Changes to a nanobody designed against an alphaproteobacterial cupin

The target is a cupin from Alphaproteobacteria: MTVFNYDSEQGHGVAISSPNIKGHIVVLPEKGDATDWHKYGAGETYVVTAMTRFPFRREVRREDGTVEVEEYDLAAGSTIKRSGPFEHRVINLSDETVVFGKRS

The starting binder is a nanobody, numbered sequentially along its chain: EVQLVESGGGLVQPGGSLTLSCAASGSTFSFAYMAWYRQAPGKKRELVAGITDRGSPDYMDSVKGRFTISRDNAKNSVYLQMNSLRAEDTAVYYCTAVLLVRGRYERPLYWGQGTLVTVSS

The predicted pose of the binder on its target:
Amino acid sequence: MTVFNYDSEQGHGVAISSPNIKGHIVVLPEKGDATDWHKYGAGETYVVTAMTRFPFRREVRREDGTVEVEEYDLAAGSTIKRSGPFEHRVINLSDETVVFGKRS
Amino acid sequence: EVQLVESGGGLVQPGGSLTLSCAASGSTFSFAYMAWYRQAPGKKRELVAGITDRGSPDYMDSVKGRFTISRDNAKNSVYLQMNSLRAEDTAVYYCTAVLLVRGRYERPLYWGQGTLVTVSS
Repeated sequence: MTVFNYDSEQGHGVAISSPNIKGHIVVLPEKGDATDWHKYGAGETYVVTAMTRFPFRREVRREDGTVEVEEYDLAAGSTIKRSGPFEHRVINLSDETVVFGKRS
Repeated sequence: EVQLVESGGGLVQPGGSLTLSCAASGSTFSFAYMAWYRQAPGKKRELVAGITDRGSPDYMDSVKGRFTISRDNAKNSVYLQMNSLRAEDTAVYYCTAVLLVRGRYERPLYWGQGTLVTVSS
């Protein structure tokens, strides 16, 4: 089974087979499909590489329960890197199947 | 066990054409995404082209207009038609696939062993 290790140096990720590396391919098949809410701690780094075109909404939940909204439309091969702390989820805004890799 | 088997690599002159093929074996599942990556000597692997279960393709900029990805869902196969090949297209090309399964959104990425394409004058 292949587990992701994406390299962000050139904005294009490559998934390498490794069942022990914390990395995943995420599939959001339909518009409105969302990841679960997930927390990242202070200093924890998270990298996303779009495998398809990836128009998405990112919802960031604060300690007081308010939700901030960001929207992106990444070209295939594009990469975003973020560091915690935050809690967020990602929602497919396209009418197509969205596929991306993530690593933390 | 999904196994991906690439074929169609070889030696070709600049300006020439090749068709790469990849078939999944031992699987009755559908794939949400199939893609070709490549790795040139001294470089990191990079996405070349990908295609979803709905037939929506994506290409890296340097291959747009020269390469065409297609898939045959009944055969669980993906193809890469490479035209107007250049020396910089020389690389090992890898087939990849992601299962289409409801429930969990996180999936493993399957990789083939690679097929070598050499573009040399």

All structures and outcomes here are computed rather than measured, so real binding may differ.

1. The first round makes S56Q, D58E and Y110Q in the starting design, which serves as the parent. In the binder's CDR2, Ser56 rests against target Glu96, while Asp58 contacts target Thr52 and Ala76 and hydrogen-bonds to the backbone of target Arg53. Tyr110, in CDR3, has no steady contact. In silico, the changes should lower affinity, and the parent stays. The variant cannot be placed reliably. The longer glutamate may overshoot the backbone that Asp58 reaches, but its effect is not isolated.

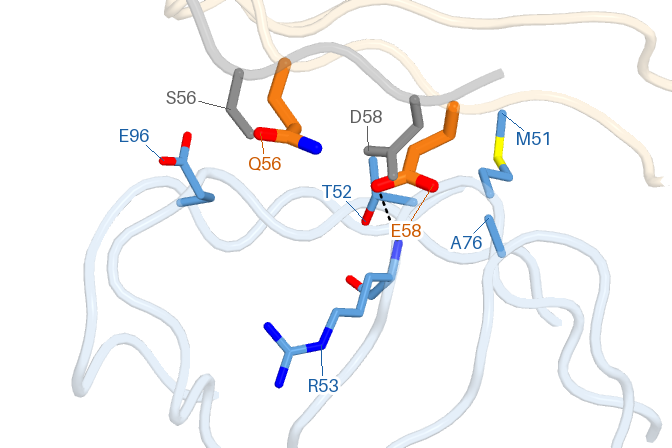
Binder changes D58E and S56Q, old side chains gray and new ones orange, with target Thr52, Arg53, Ala76 and Glu96 in blue. Here and below, any dashes link polar atoms that lie close in one sampled model; the text counts only contacts that most of the models share.

2. Next come Y33F and E106V. Binder Tyr33, in CDR1, lies against target Met51, Thr52 and Val99 and hydrogen-bonds to the Met51 backbone. Binder Glu106, in CDR3, touches target His24 and forms a salt bridge with target Lys102. With these changes, predicted binding comes out weaker than for the parent, and both are dropped. The pose is uncertain. Phenylalanine preserves the ring, whereas valine removes a negative charge near a target lysine, which may be the greater cost.

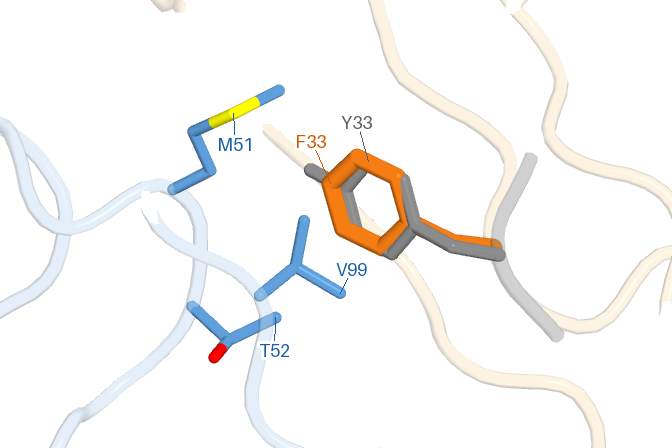
Binder change Y33F with target Met51, Thr52 and Val99.

3. Y33F is now combined with E106S and Y110T, again altering the binder's contacts around target Met51 and Lys102, along with the noncontacting Tyr110. Following these changes, the modeled complex shows impaired binding, and the parent stays. No dependable pose emerges. Serine is polar but uncharged, so polarity alone may not be enough at binder position 106, although the other changes could contribute.

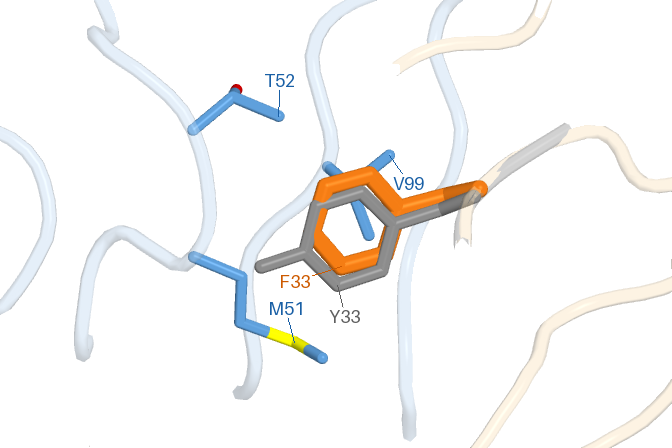
Binder change Y33F, laid onto the parent's pose, with target Met51, Thr52 and Val99.

4. The binder is altered by V98M and L109N in CDR3. Val98 touches target Ile25, and Leu109 contacts target Thr2, Ile25 and Met51. Its predicted grip is greatly loosened, and neither change is kept. The new contacts are unresolved. Asparagine would put a polar amide against hydrophobic side chains, and methionine may crowd the space beside Ile25. Either could disrupt this patch.

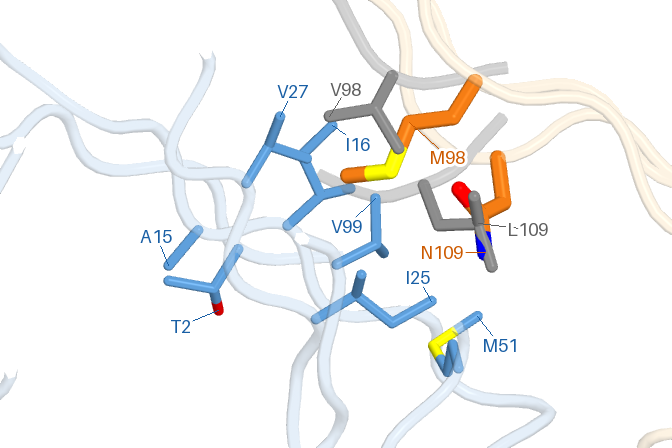
Binder changes L109N and V98M with target Thr2, Ile25, Val27, Met51 and Val99.

5. E106D shortens the binder acid that meets target His24 and Lys102, and Y110F removes a hydroxyl from a residue without a steady contact. The model says the pair leaves interface strength about the same, and the parent stays. The pose shifts, neither new residue holds a steady contact, and binder Leu100 gains contact with target Pro29. The salt bridge therefore seems dispensable, perhaps because the new packing compensates or because a nearby negative charge is sufficient.

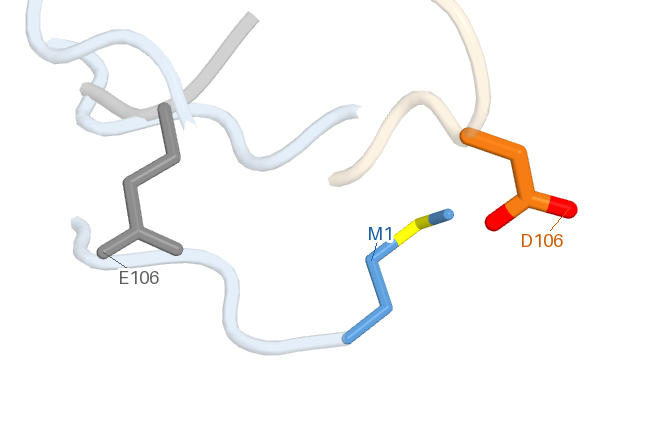
Binder change E106D with target Met1, the parent laid onto the variant's pose.

6. This round makes P108W and L109T. Binder Pro108 has no steady partner, while Leu109 sits against target Thr2, Ile25 and Met51. The modeled complex suggests that the changes loosen binding sharply, so they are discarded. The binder has no clear placement. Threonine is shorter and more polar than leucine and probably covers the hydrophobic patch poorly. Exchanging a rigid proline for bulky tryptophan could also reshape CDR3.

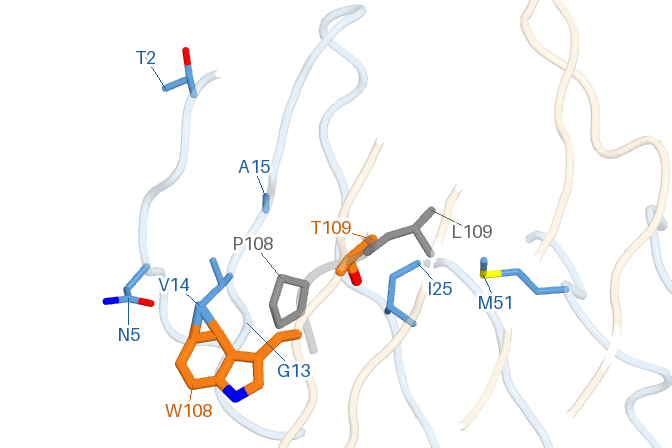
Binder changes L109T and P108W with target Thr2, Asn5, Val14, Ile25 and Met51.

7. E106M and L109A replace the binder's partner for target Lys102 and its leucine against target Ile25 and Met51. In silico, they should lower affinity, and the parent stays. The pose is too uncertain to read. Alanine is nonpolar but small, suggesting that position 109 needs bulk as well as hydrophobicity, though the charge at 106 is lost at the same time.

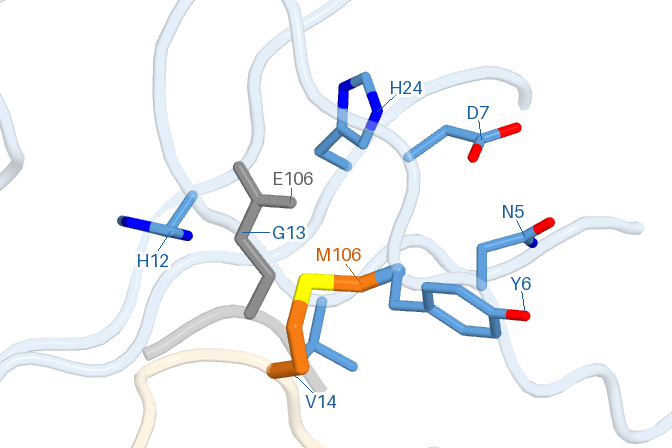
Binder change E106M with target Asn5, Tyr6, Asp7, His12 and His24.

8. The changes are R54K and Y110H. Binder Arg54, in CDR2, hydrogen-bonds to the backbones of target Pro29 and Asp95, and Tyr110 has no steady contact. With this pair, predicted binding comes out stronger, and the variant becomes the parent. In a shifted pose, Lys54 keeps the Pro29 bond and trades Asp95 for target Thr97, while binder Glu106 gains a hydrogen bond to target His24. Lysine seems to preserve the donor role that suits these target loops. His110 has no steady partner, so the contacts do not settle which change helps.

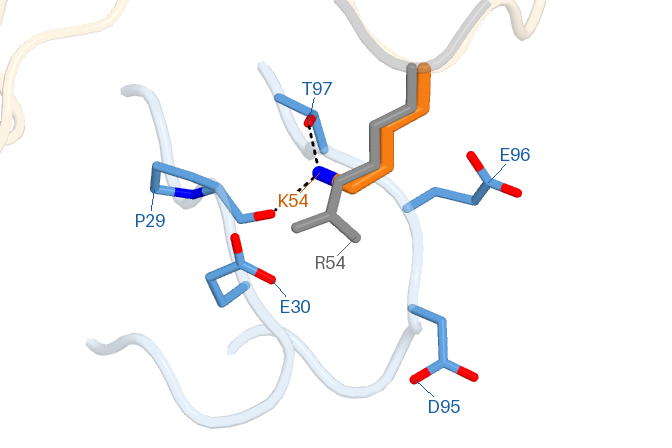
Binder change R54K with target Pro29, Glu30, Asp95, Glu96 and Thr97.

9. A32F, Y105M and R107M are made together. Binder Ala32 touches target Val27. Binder Tyr105 and Arg107 form backbone-to-backbone hydrogen bonds with target Val27 and Ile25, respectively, and Tyr105 also leans on target Leu28. Following these changes, the modeled complex shows severely impaired binding, and the parent stays. No reliable pose is found. Phenylalanine may be too large beside Val27, and the CDR3 changes may unsettle the pairing with this target strand.

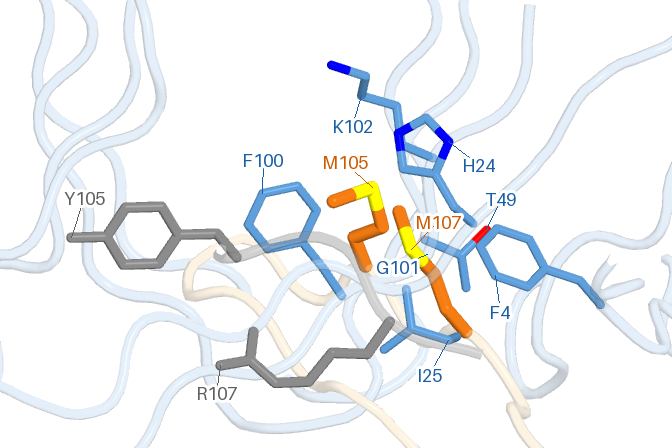
Binder changes R107M and Y105M, laid onto the parent's pose, with target Phe4, His24, Ile25 and Lys102.

10. The binder is altered by S56V, Y105F and R107G. Ser56 only grazes target Glu96, while Tyr105 and Arg107 pair with the target strand at Val27 and Ile25. Its computed grip is much looser, and the changes are dropped. The variant's placement is unclear. Glycine can still form backbone hydrogen bonds, but its flexibility may make the paired conformation harder to hold. Losing the Tyr105 hydroxyl could also matter.

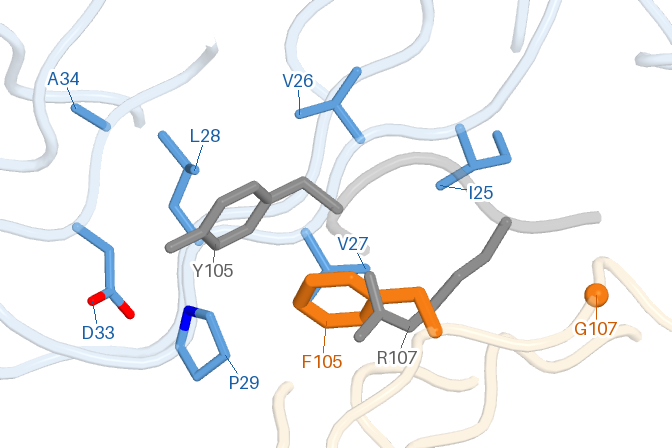
Binder changes Y105F and R107G, laid onto the parent's pose, with target Ile25, Val26, Val27 and Leu28.

11. K54R restores the original arginine, and R102P puts a proline in CDR3. Binder Lys54 hydrogen-bonds to target Thr97 and the Pro29 backbone, while Arg102 has no steady contact. The model says the changes strengthen the interface, and this variant, still carrying His110, becomes the parent. The pose shifts. Arg54 bonds to the target backbone at Pro29 and Asp95 and forms a salt bridge with target Glu30. Binder Met60 reaches target Gly77, and binder Glu106 loses its hydrogen bond to target His24. Arginine's broad, charged tip seems well suited to these acidic loops. Pro102 makes no steady contact but may contribute by stiffening CDR3.

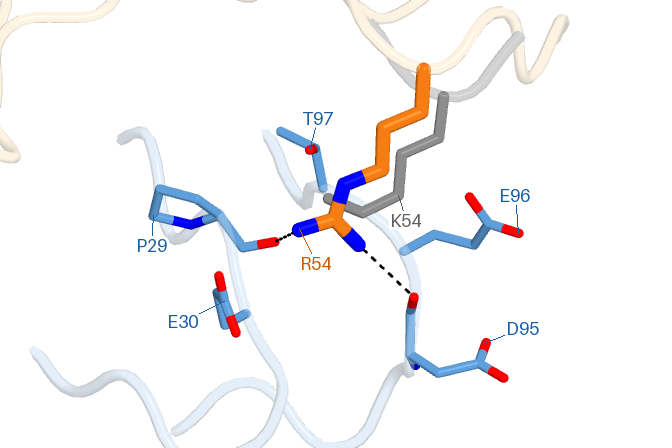
Binder change K54R with target Pro29, Glu30, Asp95, Glu96 and Thr97.

12. R54H and R107D replace the binder arginine that meets target Pro29, Glu30 and Asp95 and the one whose backbone pairs with target Ile25. The modeled complex suggests far looser binding than for the parent, which stays. New contacts cannot be assigned. Histidine is shorter and mostly neutral, so it probably cannot span the acidic loops, and aspartate is generally a poor fit for strand-like backbone.

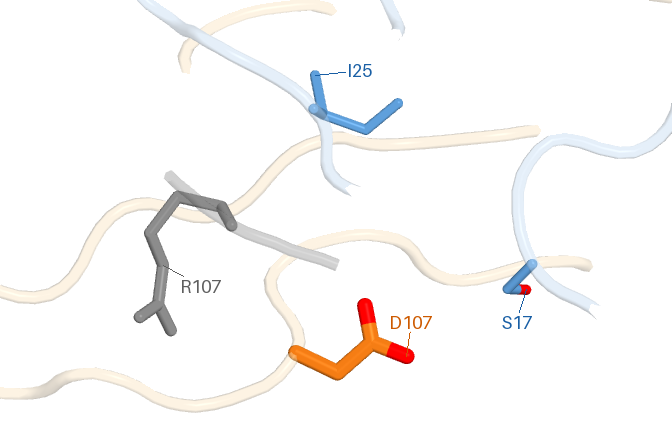
Binder change R107D, laid onto the parent's pose, with target Ser17 and Ile25.

13. Next are E106L and R107H. Binder Glu106 forms a salt bridge with target Lys102, and Arg107 pairs with the target backbone at Ile25. In silico, the changes should lower affinity greatly, and neither is kept. There is no trustworthy pose. Removing the acid while altering its neighbor may disturb how CDR3 lies along the target strand.

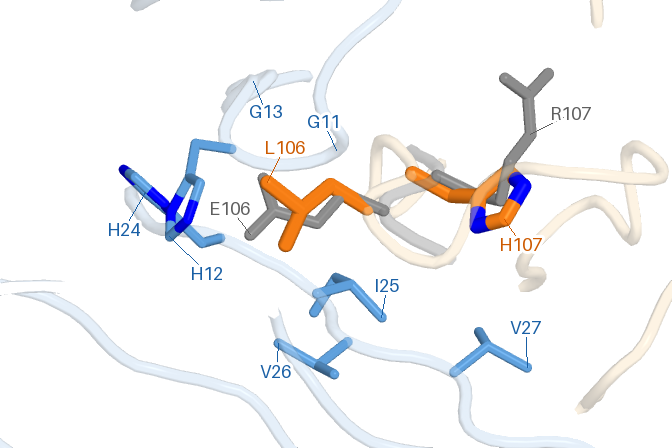
Binder changes E106L and R107H with target His12, His24, Ile25, Val26 and Val27.

14. This round makes F29Y, Y33L and R107S. Binder Phe29 has no steady contact, Tyr33 covers target Met51, Thr52 and Val99 and bonds to the Met51 backbone, and Arg107 pairs with target Ile25. With these changes, predicted binding comes out stronger, and all pass into the new parent. Leu33 keeps the packing without the hydrogen bond, and Ser107 keeps the backbone pairing. Binder Val98 gains contact with target Val99, and binder Tyr105 with target Val26, while binder Leu47 and Met60 lose target Met51 and Gly77, respectively. Neither the Tyr33 hydroxyl nor the Arg107 side chain appears essential. The smaller residues may let CDR3 settle closer, but no single change can be credited.

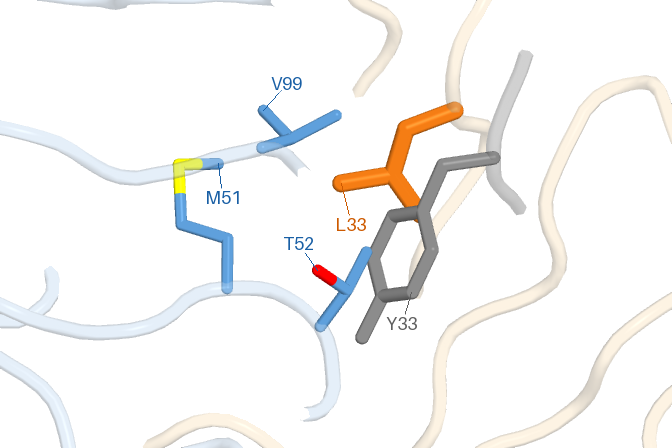
Binder change Y33L with target Met51, Thr52 and Val99.

15. D53N and R54Y alter CDR2. Binder Asp53 hydrogen-bonds to target Thr97, and Arg54 engages target Pro29, Glu30 and Asp95. Following these changes, the modeled complex shows heavily impaired binding, and the parent stays. Asn53 keeps the Thr97 bond, but Tyr54 merely rests against target Glu96. As the pose shifts, binder Ser56 gains a hydrogen bond to Glu96, binder Thr52 leaves target Thr97, and binder Asp58 leaves target Thr52. Losing arginine's charge and its bonds to the target backbone is the likeliest cause.

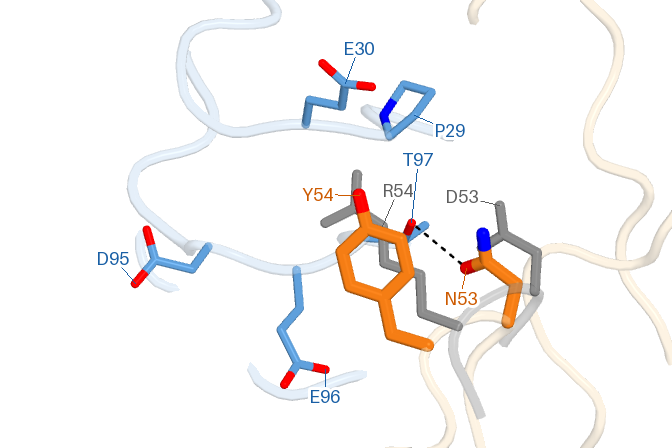
Binder changes R54Y and D53N with target Pro29, Glu30, Asp95, Glu96 and Thr97.

16. The binder is altered by A32V and L33N. Ala32 touches target Val27, and Leu33 covers target Met51, Thr52 and Val99. Its predicted grip is loosened by a wide margin, so both changes are dropped. The pose is unresolved. Branched valine may crowd Val27, and asparagine would bury a polar group on a largely hydrophobic surface.

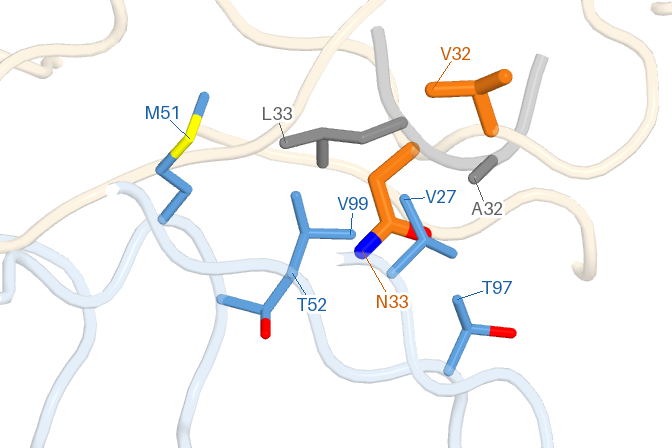
Binder changes A32V and L33N, laid onto the parent's pose, with target Val27, Met51, Thr52 and Val99.

17. The changes are L33I, T52H and E106I. Binder Leu33 sits on target Met51, Thr52 and Val99, binder Thr52 touches target Thr97, and binder Glu106 now only brushes target Ile25, Val26 and Lys102. The model says the changes weaken the interface, and the parent stays. The binder takes a different pose, with Ile33 on target Ile25 and Val99, His52 on target Thr52 and Val99, and Ile106 just reaching target Gly11. Altered branching at 33 or added bulk at 52 may displace it, and the acid at 106 is again missing.

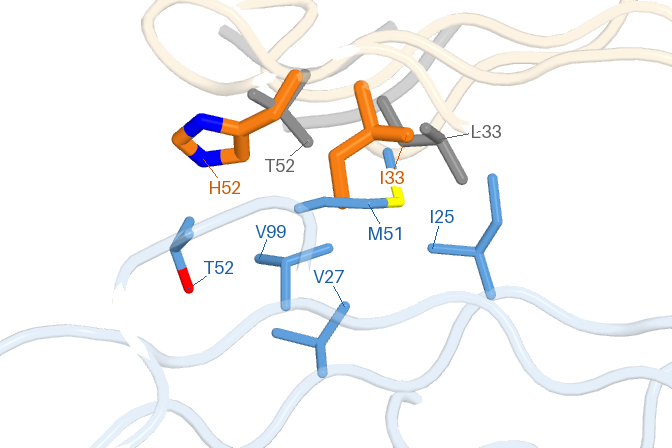
Binder changes L33I and T52H with target Ile25, Met51, Thr52 and Val99, the parent laid onto the variant's pose.

18. A32P, E106V and S107T all lie along the same target strand. Binder Ala32 touches target Val27, Glu106 lightly contacts target Ile25, Val26 and Lys102, and Ser107 pairs with the Ile25 backbone. The modeled complex suggests that the changes loosen binding greatly, and they are discarded. The binder sits differently: Pro32 and Thr107 have no steady contacts, and Val106 lies against target Val27 and Pro29. Proline may distort CDR1, and adjacent branched residues may pull CDR3 out of its pairing.

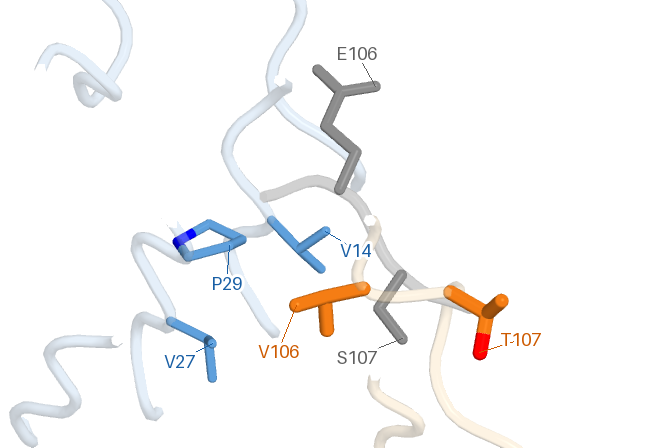
Binder changes E106V and S107T with target Val14, Val27 and Pro29, the parent laid onto the variant's pose.

The best design comes from round 14 and differs from the start by F29Y, Y33L, R102P, R107S and Y110H: EVQLVESGGGLVQPGGSLTLSCAASGSTYSFALMAWYRQAPGKKRELVAGITDRGSPDYMDSVKGRFTISRDNAKNSVYLQMNSLRAEDTAVYYCTAVLLVPGRYESPLHWGQGTLVTVSS

It is predicted to bind far better than the starting design, with moderate confidence in the modeled interface.

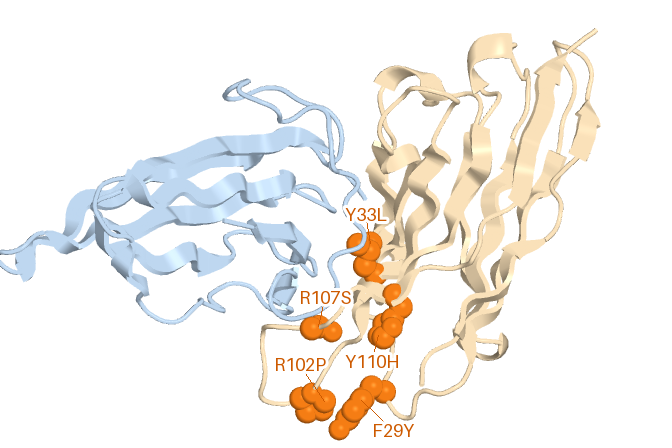
The whole final complex, with the target pale blue, the binder pale orange and side chains that differ from the start as orange spheres.

The predictions favor a binder whose CDR3 pairs with the target strand, through the backbone of binder positions 105 and 107 against target Val27 and Ile25. Tyrosine suits 105, where it also contacts target Val26, Leu28 and Thr35 and hydrogen-bonds to target Asp36 in the final model. Serine or arginine supports the pairing at 107. Beside it, the hydrophobic surface of target Ile25, Val27, Met51 and Val99 is best matched by a small alanine at binder position 32, leucine at 33 and 109, and valine at 98.

At the target's loops, the predictions favor polar partners. Binder position 54 calls for a long, positive hydrogen-bond donor, with arginine reaching target Pro29, Glu30 and Asp95. Binder Asp53 and Asp58 add hydrogen bonds to target Thr97 and the Arg53 backbone. An acid at binder position 106 is also favored, although its salt bridge is not always present.

The predictions disfavor larger residues or proline at binder position 32, asparagine at 33, aromatic rings at 54, uncharged residues at 106, and small or polar residues at 109. Every round combines changes, so these preferences remain inferences.